# Designing a nanobody against CopC

The target is CopC, a copper resistance protein from Hyphomicrobiales bacteria. The site consists mainly of two loop segments and an adjoining strand.

Target sequence: MQRLLLIALAALTFTTAEATAHAHLKVSSPAAEATVPVAPTEVTITFTEALEGNLSRISIKDGAGTPVDGGDTHVVAGGDNKTLAVSVKGLAAGTYRVDWSAASVDTHKTTGSFQFTIKP

Starting nanobody: QVQLQESGGGVVGPGGSLRLACAFSGRTSDIQLMAWFRQTPGEERDFVAAIFLNGRGPSYGDFVEGRFTITRDNAKNTVNLQMNFLKPEDTADYYCAARLKGSPANDYPYWGQGTQVTVSS

A model of the two together, with the target as the first chain:
Amino acid sequence: MQRLLLIALAALTFTTAEATAHAHLKVSSPAAEATVPVAPTEVTITFTEALEGNLSRISIKDGAGTPVDGGDTHVVAGGDNKTLAVSVKGLAAGTYRVDWSAASVDTHKTTGSFQFTIKP
Amino acid sequence: QVQLQESGGGVVGPGGSLRLACAFSGRTSDIQLMAWFRQTPGEERDFVAAIFLNGRGPSYGDFVEGRFTITRDNAKNTVNLQMNFLKPEDTADYYCAARLKGSPANDYPYWGQGTQVTVSS
Repeated sequence: MQRLLLIALAALTFTTAEATAHAHLKVSSPAAEATVPVAPTEVTITFTEALEGNLSRISIKDGAGTPVDGGDTHVVAGGDNKTLAVSVKGLAAGTYRVDWSAASVDTHKTTGSFQFTIKP
Repeated sequence: QVQLQESGGGVVGPGGSLRLACAFSGRTSDIQLMAWFRQTPGEERDFVAAIFLNGRGPSYGDFVEGRFTITRDNAKNTVNLQMNFLKPEDTADYYCAARLKGSPANDYPYWGQGTQVTVSS
């Protein structure tokens, strides 16, 4: 009786905490830590929650710290509003750092980073 | 279509400070970001700092180590590079450059003439 009530309370508490609308990285293109043979023309990140595009950002830098993204982060149109995209043009072979900031539609903010490598 | 002019270079002792300015004019609405590079003779240009004109925060080369700050004055169409705790290794020609909206990542079509920074004991 008491152990079942504690499990039920913990399950309800856990369920309530999971209902908070924090956007977490689900998948990216290029994938986090991937090596790809062809330079992408955009970087995308799909999150677990719908986003506020004007409060969300992808920034990409080369190994010297030079910004290489187009500064044009946006939510991908025509879908579920969970995907950010930013343009990249003319990337050389090398390793790139991606820093992202995501704001869910209820304005909870998360941040993260990953790398990808272009090796033809 | 875009003109860039640097100023503020000079000679300073180790640990000193200088403030560089880059005035930009012409078709400035086409500019995506302003950047500072530096070069010593016989070496490739090094990235120093950049700032997007659309409000994205600044970026710095690793060697900066928190010593330099890039800022923007929208009213005057200038970007500034505050350089603190200067070292002899910072001696170089410093160049302002502009990247345009929609351009490839390594395409800087507009450059200033450069301003010399000399750090000597």

Binding effects and structures described here are all computed, not measured. Numbering is sequential along each chain and follows no antibody scheme.

The nanobody's binding loops (CDR1, CDR2 and CDR3) gather around target residues Gly65 to Gly71, with CDR2 reaching target Arg57 and CDR3 reaching target Lys89. Each mutant is made from the best design so far, called the parent.

## Mutant 1: R99Y

Binder Arg99, in CDR3, hydrogen-bonds to the backbone of target Pro67 and Asp69. R99Y is predicted to give a far worse binder, and the parent stays.

No reliable binding arrangement emerges. Arginine can donate hydrogen bonds in several directions, a pattern that tyrosine's rigid ring and lone hydroxyl probably cannot reproduce.

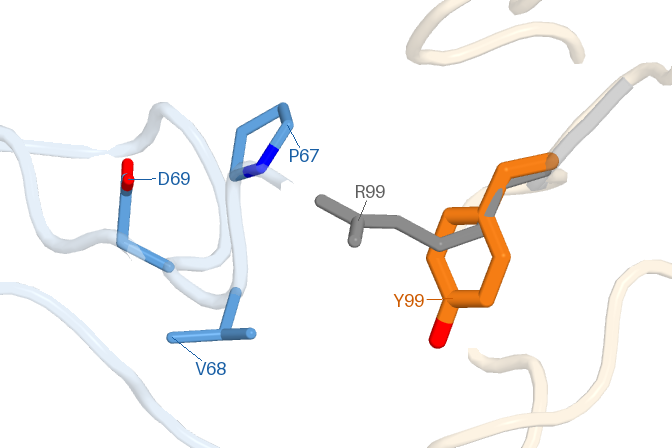
R99Y is laid onto the parent's pose, with the old side chain gray, the new one orange, and target Pro67, Val68 and Asp69 blue. Only one of the repeated predictions is pictured each time, with dashes for its possible hydrogen bonds; only those that persist from model to model count as bonds in the text.

## Mutant 2: R56P/S103H/Y108W

In CDR2, Arg56 lies against target Arg57 and Ser59, hydrogen-bonds to that serine and forms a salt bridge with target Asp69. In CDR3, Ser103 and Tyr108 graze target Lys89 and Thr66, respectively. Think of this set as a downgrade to predicted binding; it is dropped.

The nanobody docks differently, with its Pro56 against target Thr107 and Lys109, its Trp108 brushing target Asn54, and its His103 without a steady partner. Losing the arginine's polar contacts may contribute, but no change is tested alone.

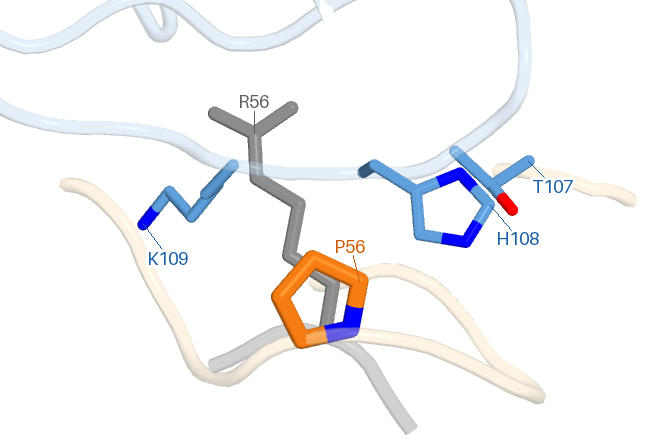
R56P is shown near target Thr107, His108 and Lys109, with the parent laid onto the new pose.

## Mutant 3: G57N

Binder Gly57, in CDR2, only skims target Arg57. In mutant G57N, predicted binding is enhanced, and it becomes the parent.

The new asparagine rests against that arginine. Binder Leu33 now meets target Pro67, and binder Phe52 extends to target Asp69 and Gly70, while binder Arg56 gives up its packing and salt bridge. A neutral, polar side chain suits an arginine neighbor, and closer packing on the central loop seems to outweigh the losses.

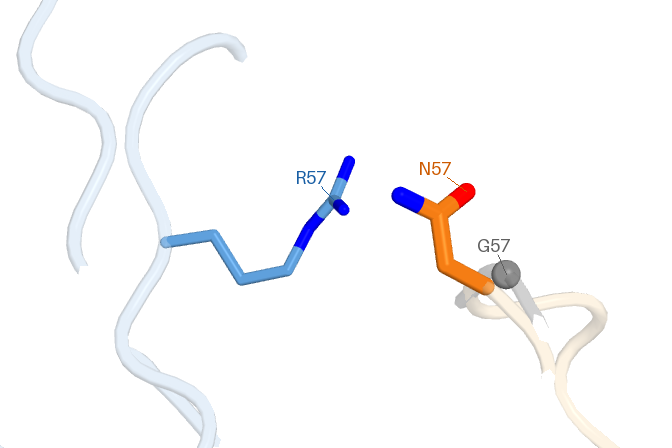
G57N is shown beside target Arg57.

## Mutant 4: Q32L

Binder Gln32, in CDR1, sits against target Gly70 and hydrogen-bonds to its backbone. Between Q32L and the parent, the predicted advantage goes to the parent by a wide margin.

The mutant has no dependable placement. Leucine's side chain cannot hydrogen-bond, and this parent apparently cannot spare the interaction.

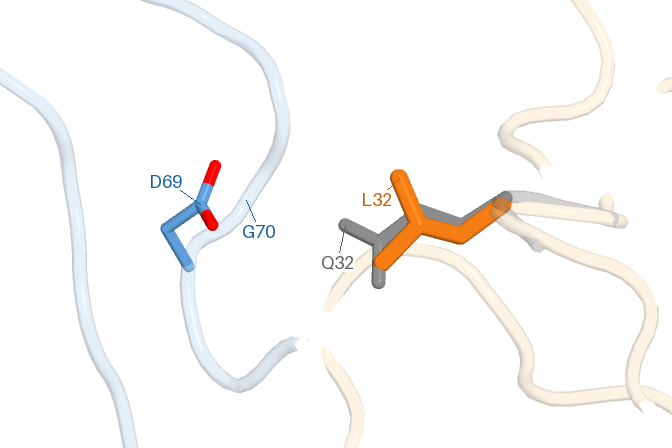
Q32L is overlaid on the parent's pose beside target Asp69 and Gly70.

## Mutant 5: A50L/R99Q/G102Y

Ala50 in CDR2 contacts target Pro67, binder Arg99 bonds to the central loop's backbone, and Gly102 in CDR3 hydrogen-bonds through its own backbone to target Lys89. These changes are expected to render the binder far less sticky toward CopC, and are discarded.

No convincing complex forms. Glutamine lacks arginine's reach and charge, while leucine and tyrosine may crowd places that held small residues.

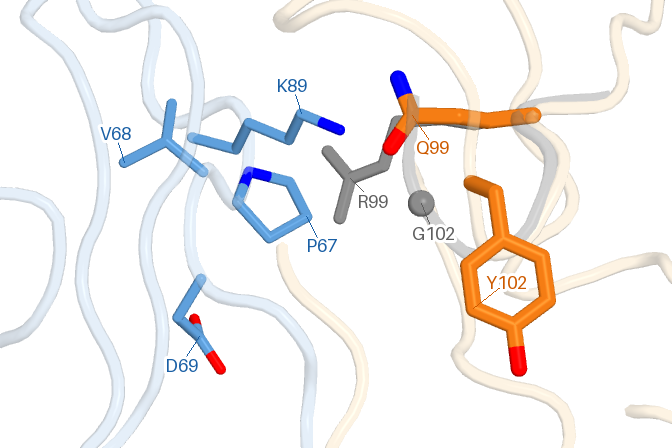
R99Q and G102Y are overlaid on the parent's pose near target Pro67, Val68, Asp69 and Lys89.

## Mutant 6: Q32L/P58T/P104Y

Binder Gln32 bonds to target Gly70, Pro58 in CDR2 has no lasting contact, and Pro104 in CDR3 grazes target Lys89 and Gly90. By prediction, this is probably a better binder, and all three changes enter the parent.

Binder Tyr104 packs against target Lys89 and Gly90, plausibly laying its ring along the lysine's hydrocarbon stem. Binder Leu32 meets target Gly70 without the hydrogen bond, and binder Thr58 brushes target Lys61. Elsewhere, binder Ser59 gains a hydrogen bond to the backbone of target Gly65, while binder Phe52 leaves target Asp69 and Gly70. Since Q32L alone fares badly, its companions appear to compensate for it.

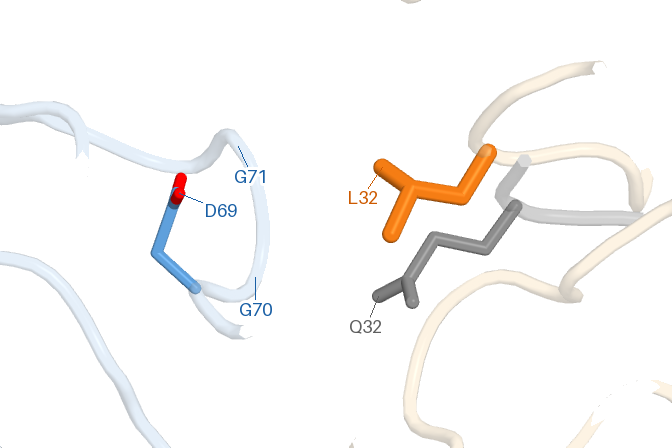
Q32L is shown with target Asp69, Gly70 and Gly71.

## Mutant 7: A50S/R99I/N106F

Binder Ala50 and Arg99 engage the loop around target Pro67, while Asn106 in CDR3 lightly touches target Asp62, Thr66 and Val68. Think of this trio as a large downgrade to modelled binding; the parent stands.

The docking becomes uncertain. Isoleucine cannot replace arginine's side-chain hydrogen bonds, though the polar serine or bulky phenylalanine could also be responsible.

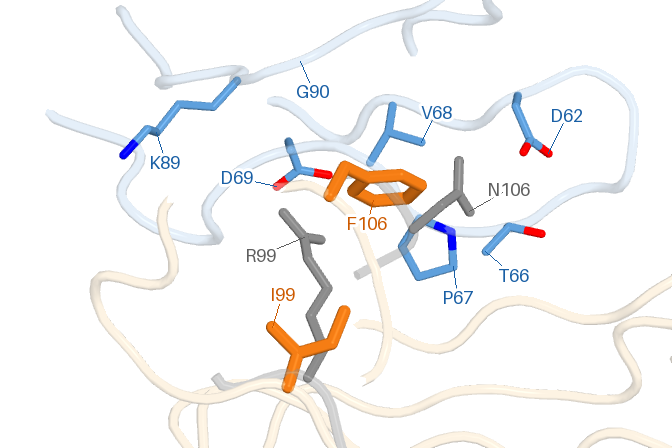
N106F and R99I are overlaid on the parent's pose among target Asp62, Thr66 to Asp69, Lys89 and Gly90.

## Mutant 8: L32F/R99L/N106I

Binder Leu32 rests on target Gly70, while binder Arg99 bonds to the central loop and binder Asn106 skirts it. In this mutant, computed binding is greatly diminished, so nothing carries forward.

No trustworthy pose is found. All three replacements are hydrophobic, probably a poor match for exposed backbone groups that need hydrogen-bond partners.

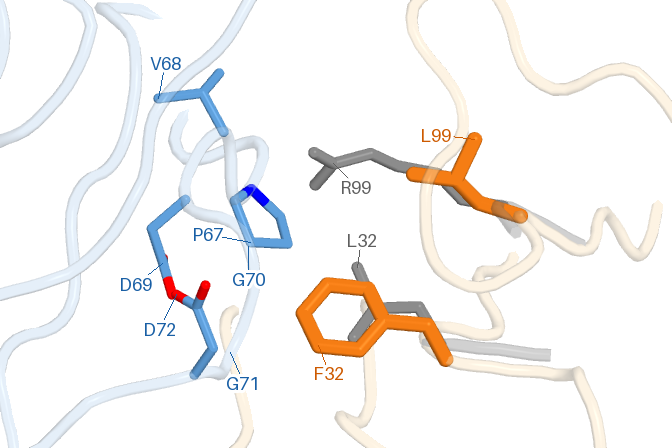
R99L and L32F are overlaid on the parent's pose along target Pro67 to Asp72.

## Mutant 9: L33I/S103T/Y108F

Leu33 in CDR1 lies against target Pro67. Binder Ser103 grazes target Lys89, and binder Tyr108 grazes target Thr66 and Pro67. Against this mutant, the parent holds a large predicted advantage and is retained.

Although the changes look conservative, the binding arrangement is no longer well defined. Isoleucine and threonine branch close to the backbone and may distort the loops, but the contacts do not identify a cause.

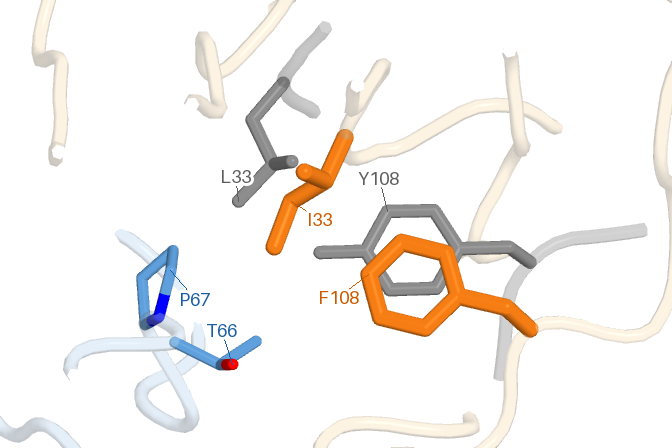
L33I and Y108F are shown with target Thr66 and Pro67.

## Mutant 10: R99I/Y104M/A105G

Binder Arg99 holds the central loop, and binder Tyr104 covers target Lys89 and Gly90. Ala105 in CDR3 contacts target Val68 and pairs backbone to backbone with target Lys89. The changes render the modelled binder much less sticky and are set aside.

The complex cannot be placed with confidence. Losing the arginine, the ring and the methyl group together probably undermines CDR3's hold on both target loops.

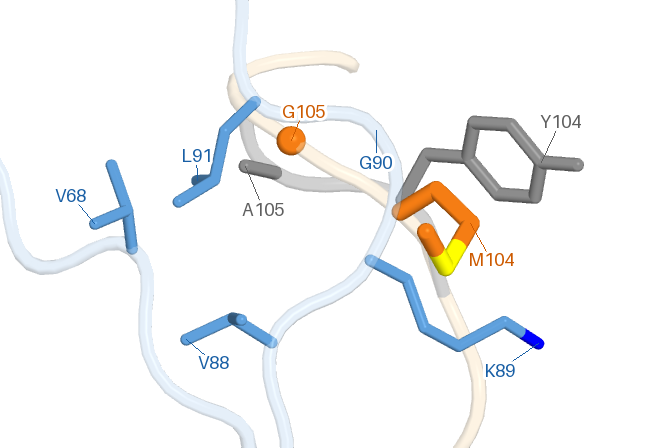
A105G and Y104M are overlaid on the parent's pose near target Val68 and Val88 to Leu91.

## Mutant 11: Y104P

Binder Tyr104, lying against target Lys89 and Gly90, reverts to the starting proline. The prediction is a far worse binder, so tyrosine stays.

No clear pose survives. Proline is tolerated in earlier designs with binder Gln32, but fares badly alongside Leu32, both here and in mutant 4. This suggests that tyrosine's packing makes up for the missing glutamine bond, and that P58T is not enough.

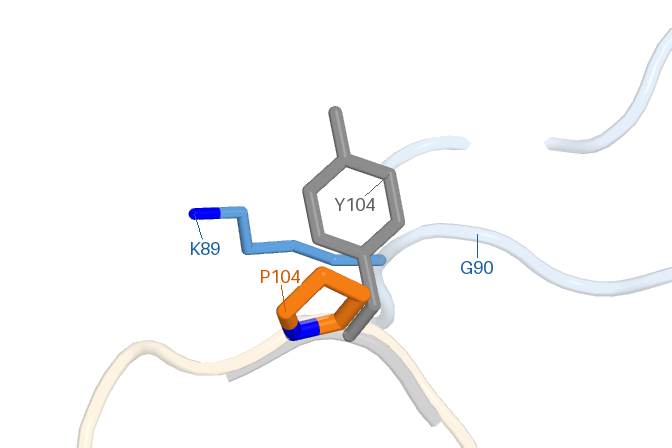
Y104P is overlaid on the parent's pose beside target Lys89 and Gly90.

## Mutant 12: R99N/Y104D/A105D

Binder Arg99, Tyr104 and Ala105 together span the loops around target Val68 and Lys89. Think of these changes as a steep downgrade to predicted binding; none is kept.

The mutant finds no reliable position. Aspartate might seem a good partner for lysine, but here it probably sacrifices packing and puts charge against a valine. Asparagine is also much shorter than the arginine it replaces.

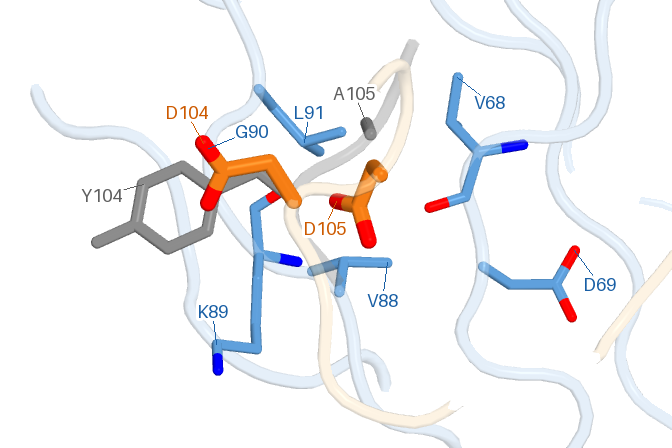
A105D and Y104D are overlaid on the parent's pose near target Val68, Asp69 and Val88 to Leu91.

## Mutant 13: G55N/R56G/P109K

Gly55 and Arg56 in CDR2 and Pro109 in CDR3 make no persistent target contact in the parent. In this mutant, predicted binding is enhanced, and it becomes the parent.

Binder Asn55 now leans on target Arg57, while binder Gly56 and Lys109 have no steady partners. The added contact may help, as may removing a positive charge near the target arginine, but their effects are not separated.

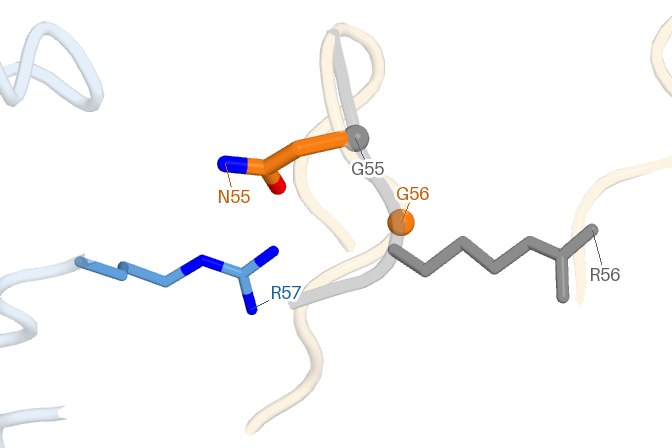
G55N and R56G are shown beside target Arg57.

## Mutant 14: N106V

Binder Asn106 makes only glancing contact with target Asp62, Thr66 and Val68. Comparing N106V with the parent, the computed advantage goes to the parent.

Valine keeps no steady contact. An amide may suit this partly polar edge better, or valine's branching may disturb CDR3.

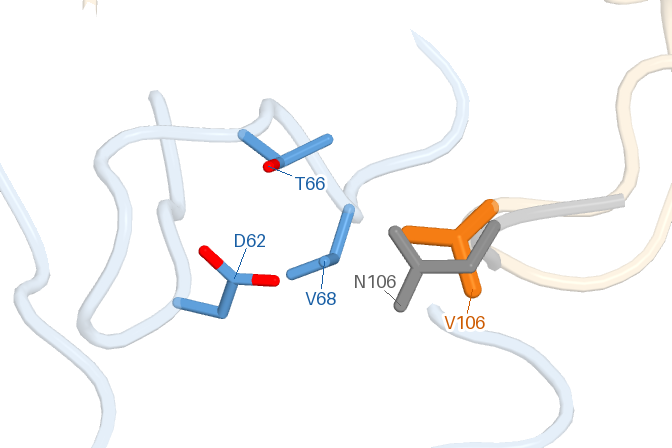
N106V is shown with target Asp62, Thr66 and Val68.

## Mutant 15: R99K

Binder Arg99 now hydrogen-bonds to the backbone of target Pro67, Val68 and Asp69. R99K is predicted to render the binder far less sticky, so arginine remains.

Lysine merely brushes target Pro67 and Val68. Because the positive charge is preserved, the likely requirement is arginine's flat guanidinium group, which can reach several backbone carbonyls at once.

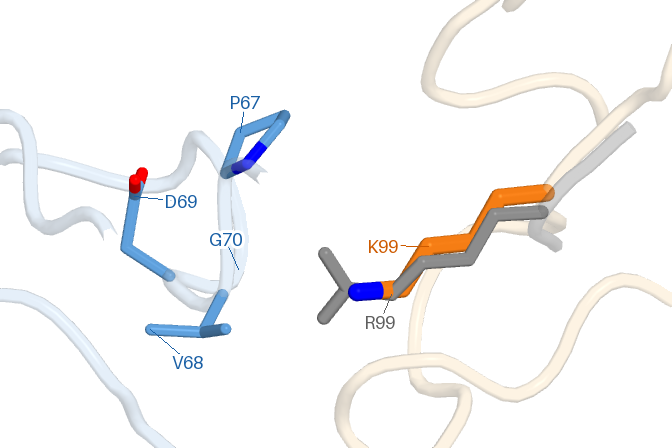
R99K is shown with target Pro67 to Gly70.

## The resulting design

The best design is mutant 13, which carries Q32L/G55N/R56G/G57N/P58T/P104Y/P109K and is predicted to bind far better than the start, with a confidently modelled interface.

Final sequence: QVQLQESGGGVVGPGGSLRLACAFSGRTSDILLMAWFRQTPGEERDFVAAIFLNNGNTSYGDFVEGRFTITRDNAKNTVNLQMNFLKPEDTADYYCAARLKGSYANDYKYWGQGTQVTVSS

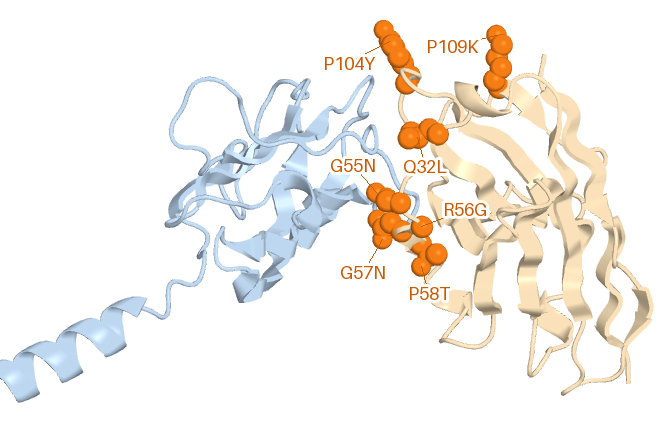
The final complex shows the target in pale blue and the binder in pale orange, with side chains that differ from the start as orange spheres.

## What CopC wants from a binder

The predictions favor arginine at binder position 99, bonding to the backbone of target Pro67 to Asp69. Every mutant lacking it fares far worse, even with lysine in its place. Binder Leu33, Phe47, Ala50 and Phe52 supply a nonpolar surface around target Pro67, while binder Asn54 and Ser59 bond to the backbone at either end of that loop.

At target Lys89 and Gly90, the predictions favor an aromatic ring, binder Tyr104, flanked by the small Gly102 and Ala105 and their backbone hydrogen bonds. Binder Leu32 appears acceptable only with that tyrosine present. Near target Arg57, the favored designs carry neutral amides at binder positions 55 and 57, with the clearer evidence for Asn57.

The predictions disfavor valine at binder position 106, as well as combinations that put acids at 104 and 105 or bulk at 50 and 102, although those combinations also remove Arg99. Even conservative changes at this interface call for caution.